Design review of a minibinder against a Shewanella acetyltransferase

The target is an acetyltransferase from Shewanella, and the sequence used here may be a single domain of the protein. The site centres on a helical stretch bearing aliphatic and small polar side chains, bordered by a strand and by loops that carry both charged and hydrophobic residues.

Target sequence: MQAKVYIIGSSGHAKVVIDAIEAEANYQIAGLLDDFKMVGETTLGYPVIGDLTCISSLAILTEPEPVNLFIAVGDNFNRRAIAEKINAMGQKVNYIRVLHPKASISKYTNIGYGSIVMANATLAPEVQIGSHTIINHNASVDHDSILAAFCSIAPGAVLSGNVHLGELTAIGTGSNIIEKTTVGHNSVIGAGATVTHSIDDNQLAIGCPAKAIKIRAMGEKYLK

Starting design, a minibinder of 91 residues: SKLDKYNYSDKVKRLYADLQEEFKNKVIDAKRTAKSKEDAERMVKRAKSGMLKFFLFLAHELRDELNKQMVEDMEEELKIIFEQLIKKYLN

Predicted starting complex, target first:
Amino acid sequence: MQAKVYIIGSSGHAKVVIDAIEAEANYQIAGLLDDFKMVGETTLGYPVIGDLTCISSLAILTEPEPVNLFIAVGDNFNRRAIAEKINAMGQKVNYIRVLHPKASISKYTNIGYGSIVMANATLAPEVQIGSHTIINHNASVDHDSILAAFCSIAPGAVLSGNVHLGELTAIGTGSNIIEKTTVGHNSVIGAGATVTHSIDDNQLAIGCPAKAIKIRAMGEKYLK
Amino acid sequence: SKLDKYNYSDKVKRLYADLQEEFKNKVIDAKRTAKSKEDAERMVKRAKSGMLKFFLFLAHELRDELNKQMVEDMEEELKIIFEQLIKKYLN
């Protein structure tokens, strides 16, 4: 079972990613990369083998094939920053997709590289999922919706048809987005919120109906 | 050096060179970013330990080319090289 993958990150989100990769069984996890943990620390039995600088050596090791990576970092801005850092190294990398076998994914859906779809998530026909996007457990994305890169759809969130999300946008746990709405880039929809009208870029929106209550800075934390 | 008696593949030679260059960069970065000389020394000690463990990971992945004795000799030489880099760039 065959090609190897290296996972970037060793936090709680990395546990969920590991579990999904094992369930899909397309890749063998060869080790974890983490800039902040000691080599030899483990997550679900997989060791940290080095930091991000090790990618240059791993790329040599895997020649002629690109090194297979997955960025297991939950924060959208941080996940993008890591991808940018890796891409700047100039190595031949492949960001794998992780599709949990218990997800319900239409054959008419397109999913970008580096993205993950968790167990019991539903992706309807003609959905477009950008790169490095997280579709968490029990999330639902209905027909014709378009999610840009580096988005996250938290557990149990429901997006209706023809919903558009800008880059870096996080949809909170158990929130609902009605049909034909747009949430701009770098926005956060609070847990349990009901979005009934489009939300601009760089907003924190909460409540039912959801209302923008704060302008967000780029990189502003939104996970506790 | 002890390594002269072995015939390494191009891939192994390139990996060995890459590890040395990466450690050099870590020493330079520690000197630039550390809060004190003692902090820099702790940073490079941690980096040395981590990179030697990473070497052992790579050696295991290359076990079809590298026998136990080759790996032991490479590790010993690498320790010496890393100490030389610390002395040169952390002064």
């Amino acid at each position: 079972m065959q090609a190897k993958v290296y996972i970037i990150g060793s936090s709680g989100h990395a546990k969920v990613v590991i579990d999904a990769i094992e369930a899909e069984a397309n890749y063998q996890i060869a080790g974890l990369l983490d800039d902040f943990k000691m080599v030899g620390e483990t997550t679900l039995g997989y060791p940290v083998i080095g930091d991000l600088t090790c990618i240059s050596s791993l790329a040599i090791l895997t020649e002629p094939e690109p090194v297979n990576l997955f960025i297991a970092v939950g924060d959208n801005f941080n996940r993008r920053a890591i991808a940018e850092k890796i891409n700047a190294m100039g190595q031949k990398v492949n960001y794998i997709r992780v599709l949990h076998p218990k997800a319900s994914i239409s054959k008419y859906t397109n999913i970008g590289y580096g993205s993950i779809v968790m167990a019991n998530a539903t992706l309807a026909p003609e959905v477009q999922i950008g790169s490095h996007t997280i579709i968490n457990h029990n999330a639902s994305v209905d027909h014709d919706s378009i999610l840009a890169a580096f988005c996250s759809i938290a557990p149990g969130a429901v997006l209706s048809g023809n919903v558009h999300l800008g880059e870096l946008t996080a949809i909170g746990t158990g929130s609902n987005i009605i049909e034909k709405t747009t949430v701009g880039h770098n926005s956060v929809i609070g847990a349990g919120a009901t979005v009934t009208h489009s939300i601009d870029d760089n907003q924190l929106a909460i409540g039912c109906p959801a209302k923008a209550i704060k302008i967000r800075a780029m990189g502003e934390k939104y996970l506790k | 050096s002890k390594l002269d008696k072995y015939n390494y593949s191009d891939k192994v030679k390139r990996l060995y060179a890459d590890l040395q260059e990466e450690f050099k960069n870590k020493v330079i970065d520690a000197k630039r970013t550390a809060k004190s000389k003692e902090d820099a020394e702790r940073m490079v000690k941690r980096a040395k330990s981590g990179m030697l463990k990473f070497f052992l990971f790579l050696a295991h992945e290359l076990r079809d080319e590298l026998n136990k004795q080759m790996v032991e000799d490479m590790e010993e030489e690498l320790k010496i090289i890393f100490e030389q880099l610390i002395k040169k760039y952390l002064n």

All structures here are computed, so every effect on binding is a prediction and not a measurement.

The starting design meets the target with two helices. On helix 1, K11, R14, L15 and D18 gather around target I60, while K26 reaches target D51 and T53. On helix 2, F54 sits among target I49, C54, S57 and L58, F57 lies against target Y6 and I49, and E61 and L62 meet target L61. Binder R46 and K53 rest on target M38 and V39, respectively. Each round modifies the current lead, the best design so far, and is compared with it.

Round 1 pairs R14V with L62M, and the variant underperforms badly in silico. In the current lead, R14 lies against target I60 and forms a salt bridge with target E63, while L62 contacts target L61. The variant has no reliable modelled placement. Valine has neither the reach nor the charge to pair with a glutamate, which is a plausible cause, though the methionine may contribute.

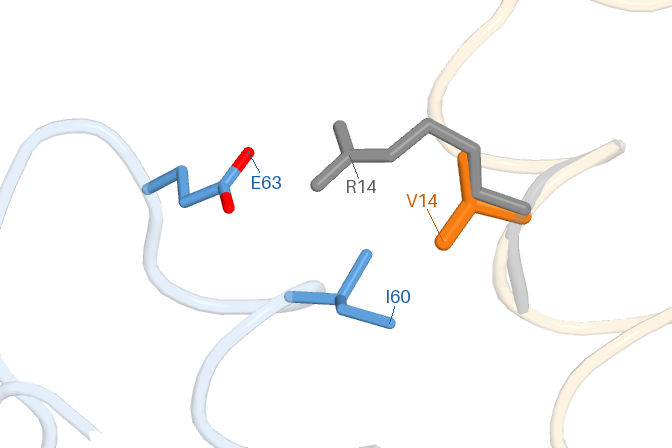
R14V near target I60 and E63, with the variant laid onto the earlier pose, the old side chain in gray, the new one in orange and target residues in blue. Only one of the repeated predictions is pictured each time, with dashes for its possible hydrogen bonds; the text goes by what most predictions agree on, which may be fewer bonds.

Round 2 tries K11F and E61Q, which together are predicted to diminish binding sharply. Phenylalanine preserves the contact that K11 makes with target I60 and L61, but loses the lysine's hydrogen bonds to the backbone of target L61 and E63. On helix 2, Q61 still touches target L61, but the salt bridge to target K4 becomes a hydrogen bond. Since the packing survives, the weakened polar interactions are the likelier explanation.

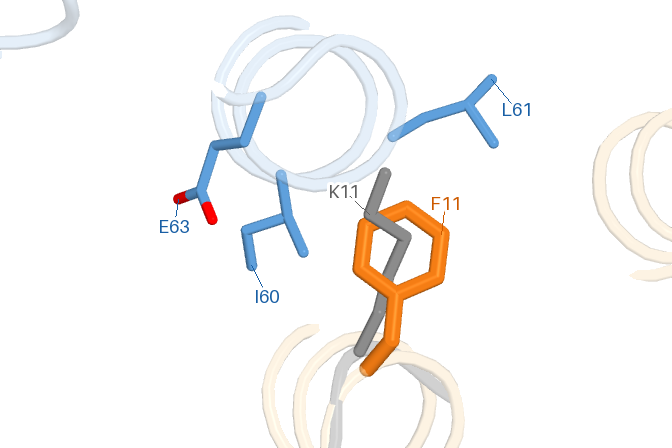
K11F beside target I60, L61 and E63.

Round 3 brings Y8F and L15I, and the modelled interaction gets stronger. Binder position 8 lies in a loop and has no persistent contact with the target in either form. At position 15, leucine touches target S57 and I60, whereas isoleucine touches target I60 and L61. Exchanging a polar neighbour for an aliphatic one may suit this hydrophobic side chain, although an indirect effect of Y8F cannot be excluded. Both substitutions pass into the current lead.

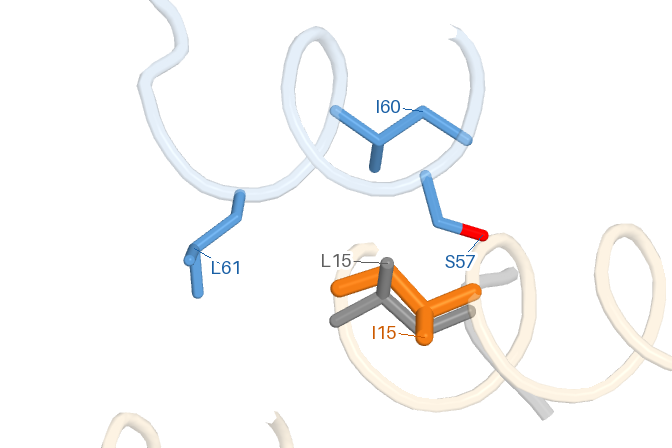
L15I with target S57, I60 and L61.

In round 4, K26L and F54N are predicted to be strongly deleterious. K26 supplies a salt bridge to target D51 and a hydrogen bond to target T53, and a leucine side chain can make neither. Asparagine puts a small polar amide where the F54 ring meets the largely hydrophobic patch of target I49, C54, S57 and L58. Either loss could explain why the variant cannot be placed on the target with confidence.

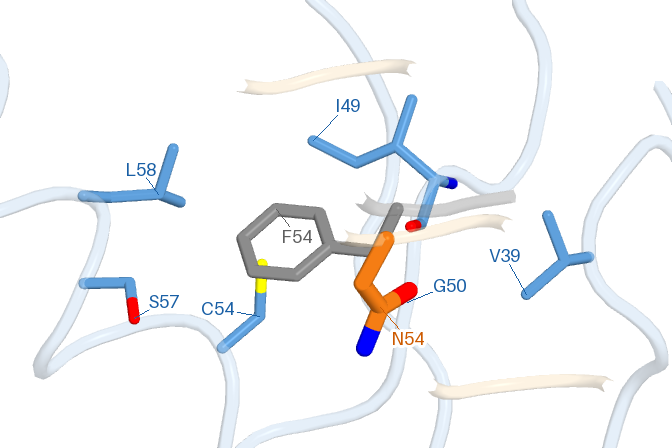
F54N among target V39, I49, G50, C54, S57 and L58.

Round 5 makes the single substitution L58K on binder helix 2, and the modelled interaction gets much weaker. The binder's leucine only grazes target S57, L58 and L61, yet replacing it leaves no dependable binding pose. Such light contacts do not explain so large an effect. The lysine may bring an unpaired charge next to the target's leucines, or it may disturb the packing of the binder's own helices.

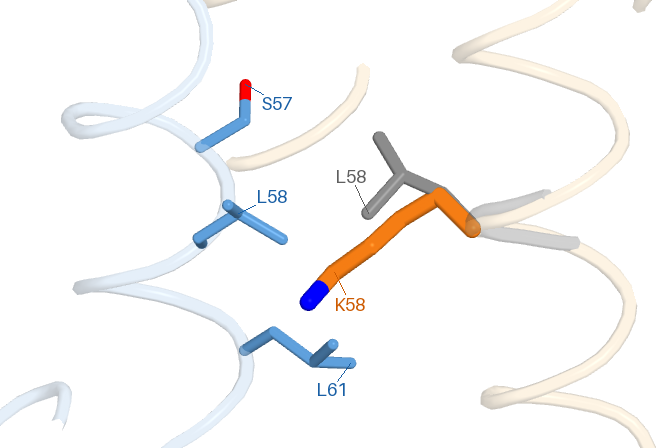
Binder L58K near target S57, L58 and L61, with the variant superimposed on the earlier pose.

Round 6 combines I15V, D18L, F54V and L58K, a set predicted to be very harmful. The valines shrink two hydrophobic side chains, one facing target I60 and L61 and the other facing the patch around target I49. Leucine cannot reproduce the hydrogen bonds from D18 to target S56 and S57. No trustworthy pose emerges, and because L58K is so damaging alone, the result says little about the other three substitutions.

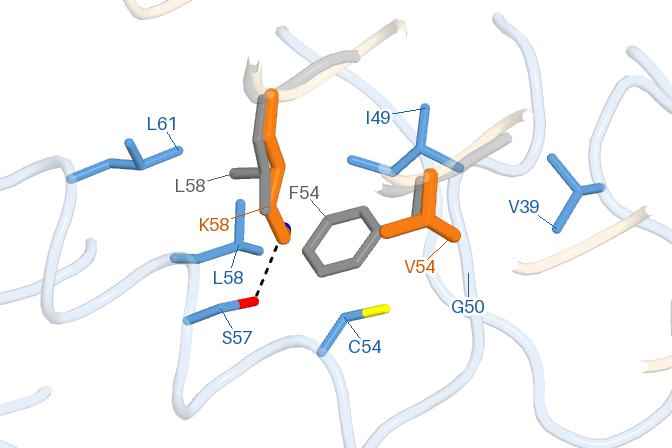
Binder F54V and L58K with target V39, I49, G50, C54, S57, L58 and L61.

With K11V and F54Y, round 7 underperforms in silico by a wide margin. V11 only brushes target I60 and loses the lysine's backbone hydrogen bonds and its contact with target L61. Y54 keeps the phenylalanine's neighbours and adds hydrogen bonds to target S57 and the backbone of target C54, while binder D18 trades a hydrogen bond to S57 for simple packing. The tyrosine hydroxyl may compete with D18 for that serine, or the loss at position 11 may outweigh whatever it adds.

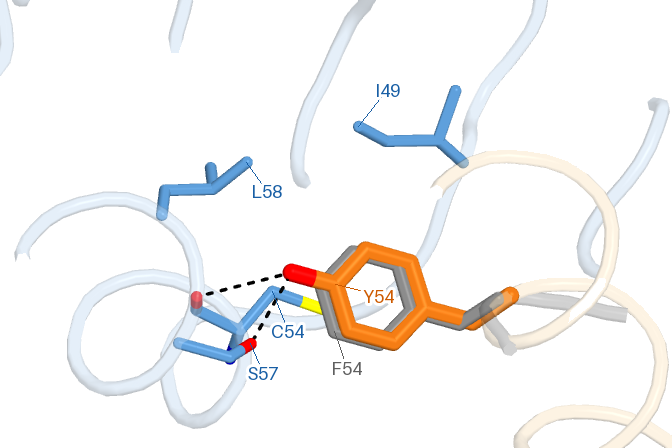
F54Y against target I49, C54, S57 and L58.

Round 8 introduces D18E, E22N, F54W and E61D, and is predicted to diminish binding greatly. E18 retains a hydrogen bond to target S57 but loses those to target S56 and the S57 backbone. N22 gains a hydrogen bond to target T53, which the glutamate hardly reaches. W54 keeps the same neighbours, and D61 keeps the salt bridge to target K4. These modest changes explain the result only in part, though a longer acid at 18, a bulkier ring at 54 or a shorter acid at 61 could each strain the fit.

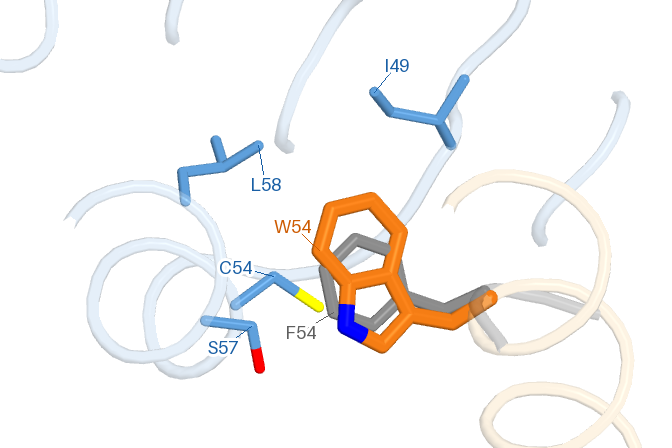
F54W against target I49, C54, S57 and L58.

Round 9 tests D18Y alone, and it is predicted to boost binding. The aspartate's hydrogen bonds to target S56 and S57 disappear, as does its contact with target I60. Tyrosine instead lies against S56 and donates a hydrogen bond to the backbone of target T53, while binder E22 settles against the same threonine. Better coverage of this end of the target helix may more than repay the lost bonds. The variant becomes the current lead.

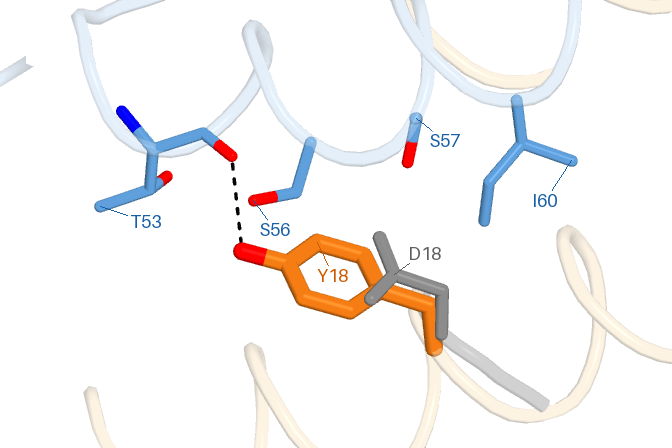
D18Y with target T53, S56, S57 and I60.

Round 10 applies K11L and R14V, and the modelled interaction becomes far weaker. The two basic residues normally lie on target I60, with K11 bonding to the nearby backbone and R14 pairing with target E63. Without them the binder adopts a different pose, with L11 on target Y95 and V14 on target K92 and N94. The move suggests that one or both basic side chains help hold helix 1 at the original site.

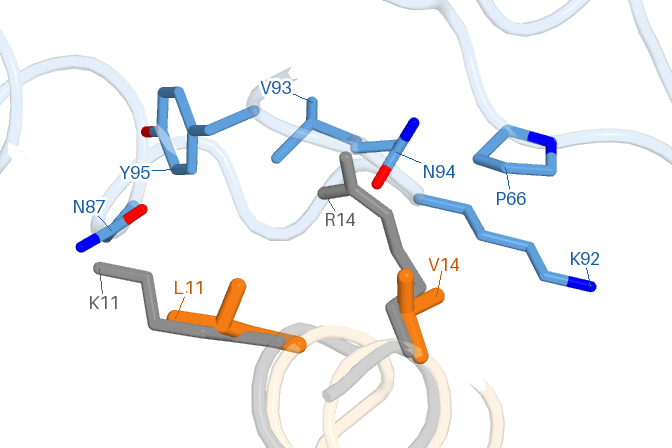
K11L and R14V near target P66, N87, K92, V93, N94 and Y95, with the old binder laid onto the new pose.

Round 11 makes Y18D, E22I, D29E and A34G, and the variant outperforms the current lead in silico. The restored D18 gives up the bond to the backbone of target T53 and regains its hydrogen bonds to target S56 and S57 and its contact with target I60. I22 rests on T53 as the glutamate does, and may better match the threonine's methyl group. Binder positions 29, in helix 1, and 34, in a loop, have no lasting target contact before or after. Since tyrosine is favored over aspartate in round 9, the gain probably comes from among the other three substitutions, but none is isolated. All four are carried forward.

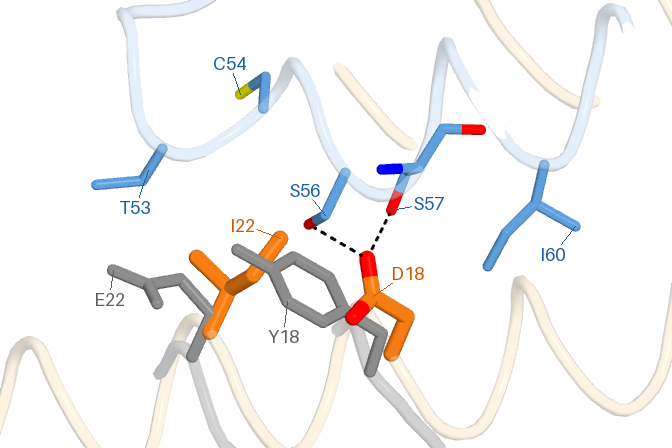
Y18D and E22I with target T53, C54, S56, S57 and I60.

In round 12, K53G is predicted to be neutral. The lysine on helix 2 leans against target V39, and glycine keeps only a trace of that contact. Removing the whole side chain makes little difference, so this contact appears to contribute little. The current lead keeps K53.

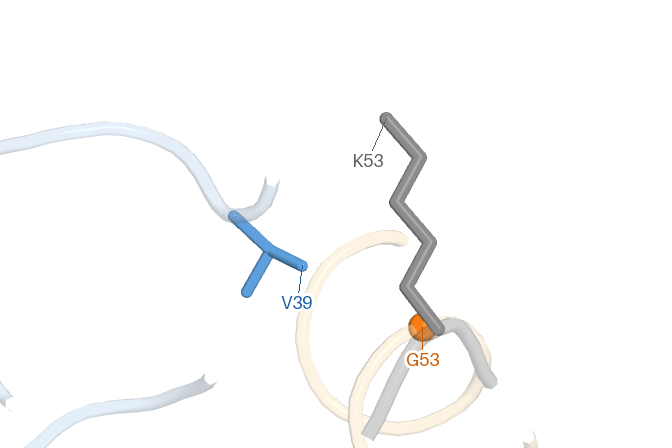
K53G beside target V39.

Round 13 couples K53L with F54I and is predicted to be deleterious. L53 maintains the contact with target V39. I54 still meets target I49 and C54 but no longer reaches target S57 and L58, and binder R46 loses a hydrogen bond to the backbone of target F36. Given the tolerance at position 53 in round 12, incomplete coverage by the smaller side chain at 54 is the more likely cause.

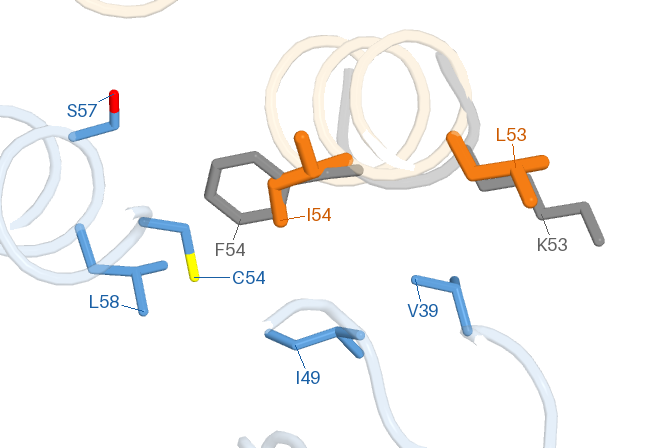
F54I and K53L with target V39, I49, C54, S57 and L58.

Round 14 carries K11E, I15A, F57N and L62Y, and underperforms heavily in silico. There is no convincing pose, so only the old contacts offer clues. K11E would put an acid near target E63, I15A trims the side chain facing target I60 and L61, and F57N removes the ring lying on target Y6 and I49. L62Y adds bulk beside target L61. Their separate shares in the loss are unknown.

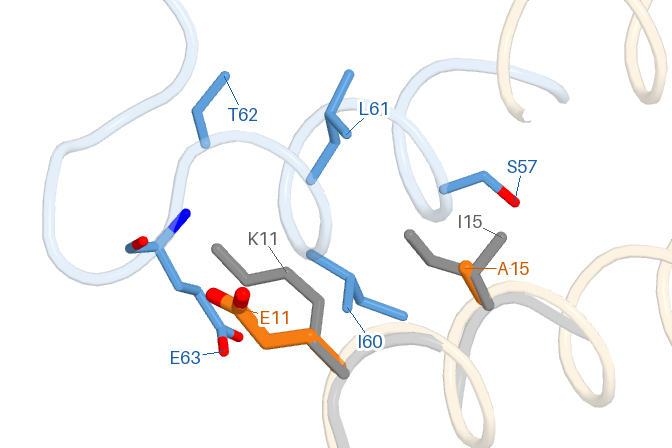
K11E and I15A near target S57, I60, L61, T62 and E63, with the variant overlaid on the earlier pose.

Round 15 substitutes K11I and F54M, and the modelled interaction gets weaker. I11 makes only glancing contact with target I60 and cannot replace the lysine's hydrogen bonds. M54, like isoleucine before it, touches target I49 and C54 but leaves target S57 and L58. Both replacements are hydrophobic, which suggests that hydrophobicity alone is insufficient at one or both positions.

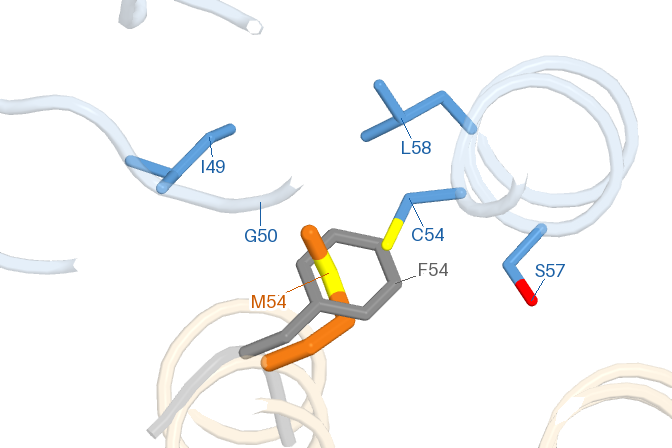
F54M among target I49, G50, C54, S57 and L58.

Round 16 joins K11F to L19S, a pair predicted to be severely harmful. The binder shifts to another pose, in which F11 lies against target E167 instead of target I60 and L61. L19 on helix 1 just skims target S57, and serine has no consistent target contact. Losing the lysine's hydrogen bonds may release the helix, and serine may also weaken the binder's internal packing.

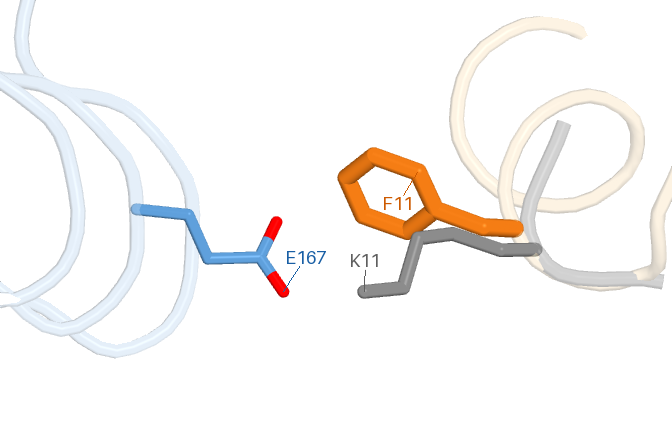
K11F beside target E167, with the old binder laid onto the new pose.

The best design overall is the lead from round 11, which far outperforms the starting design in silico and has a confidently predicted interface. It differs from the start by Y8F, L15I, E22I, D29E and A34G.

Final design: SKLDKYNFSDKVKRIYADLQEIFKNKVIEAKRTGKSKEDAERMVKRAKSGMLKFFLFLAHELRDELNKQMVEDMEEELKIIFEQLIKKYLN

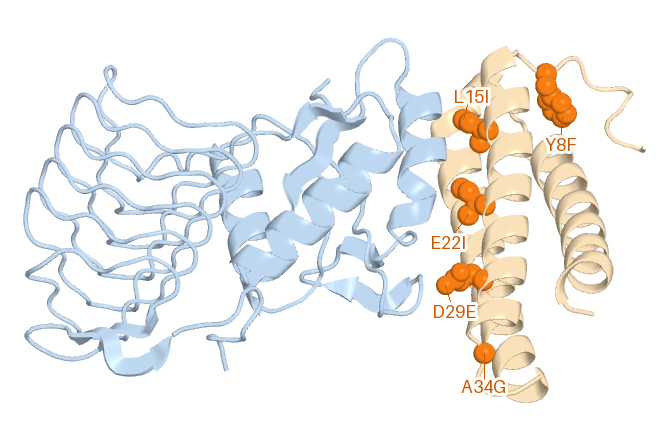
The whole final complex, with the target in pale blue, the binder in pale orange and the side chains that differ from the start as orange spheres.

Against this target, the predictions favor a hydrophobic centre with polar anchors at its edges. In the centre, they favor phenylalanine at binder position 54, spanning target I49, C54, S57 and L58, and leucine over lysine at binder position 58. Binder I15, F57 and L62 extend the nonpolar surface across target Y6, I49, I60 and L61. At the edges, the best design keeps K11 for the backbone of target L61 and E63, along with salt bridges from R14 to target E63, K26 to target D51 and E61 to target K4. Every variant that replaces binder K11 or F54 underperforms, although those replacements, like the ones at the salt bridges, always come with other substitutions.

There is more latitude opposite target T53, S56 and S57. Binder position 18 accepts aspartate or tyrosine, each with its own hydrogen bonds, and isoleucine at 22 belongs to the best combination. Elsewhere, the side chain at binder position 53 appears dispensable. The predictions argue against a positive charge at binder position 58, against trading the basic residues of helix 1 for hydrophobic ones, and against smaller, bulkier or more polar replacements for F54.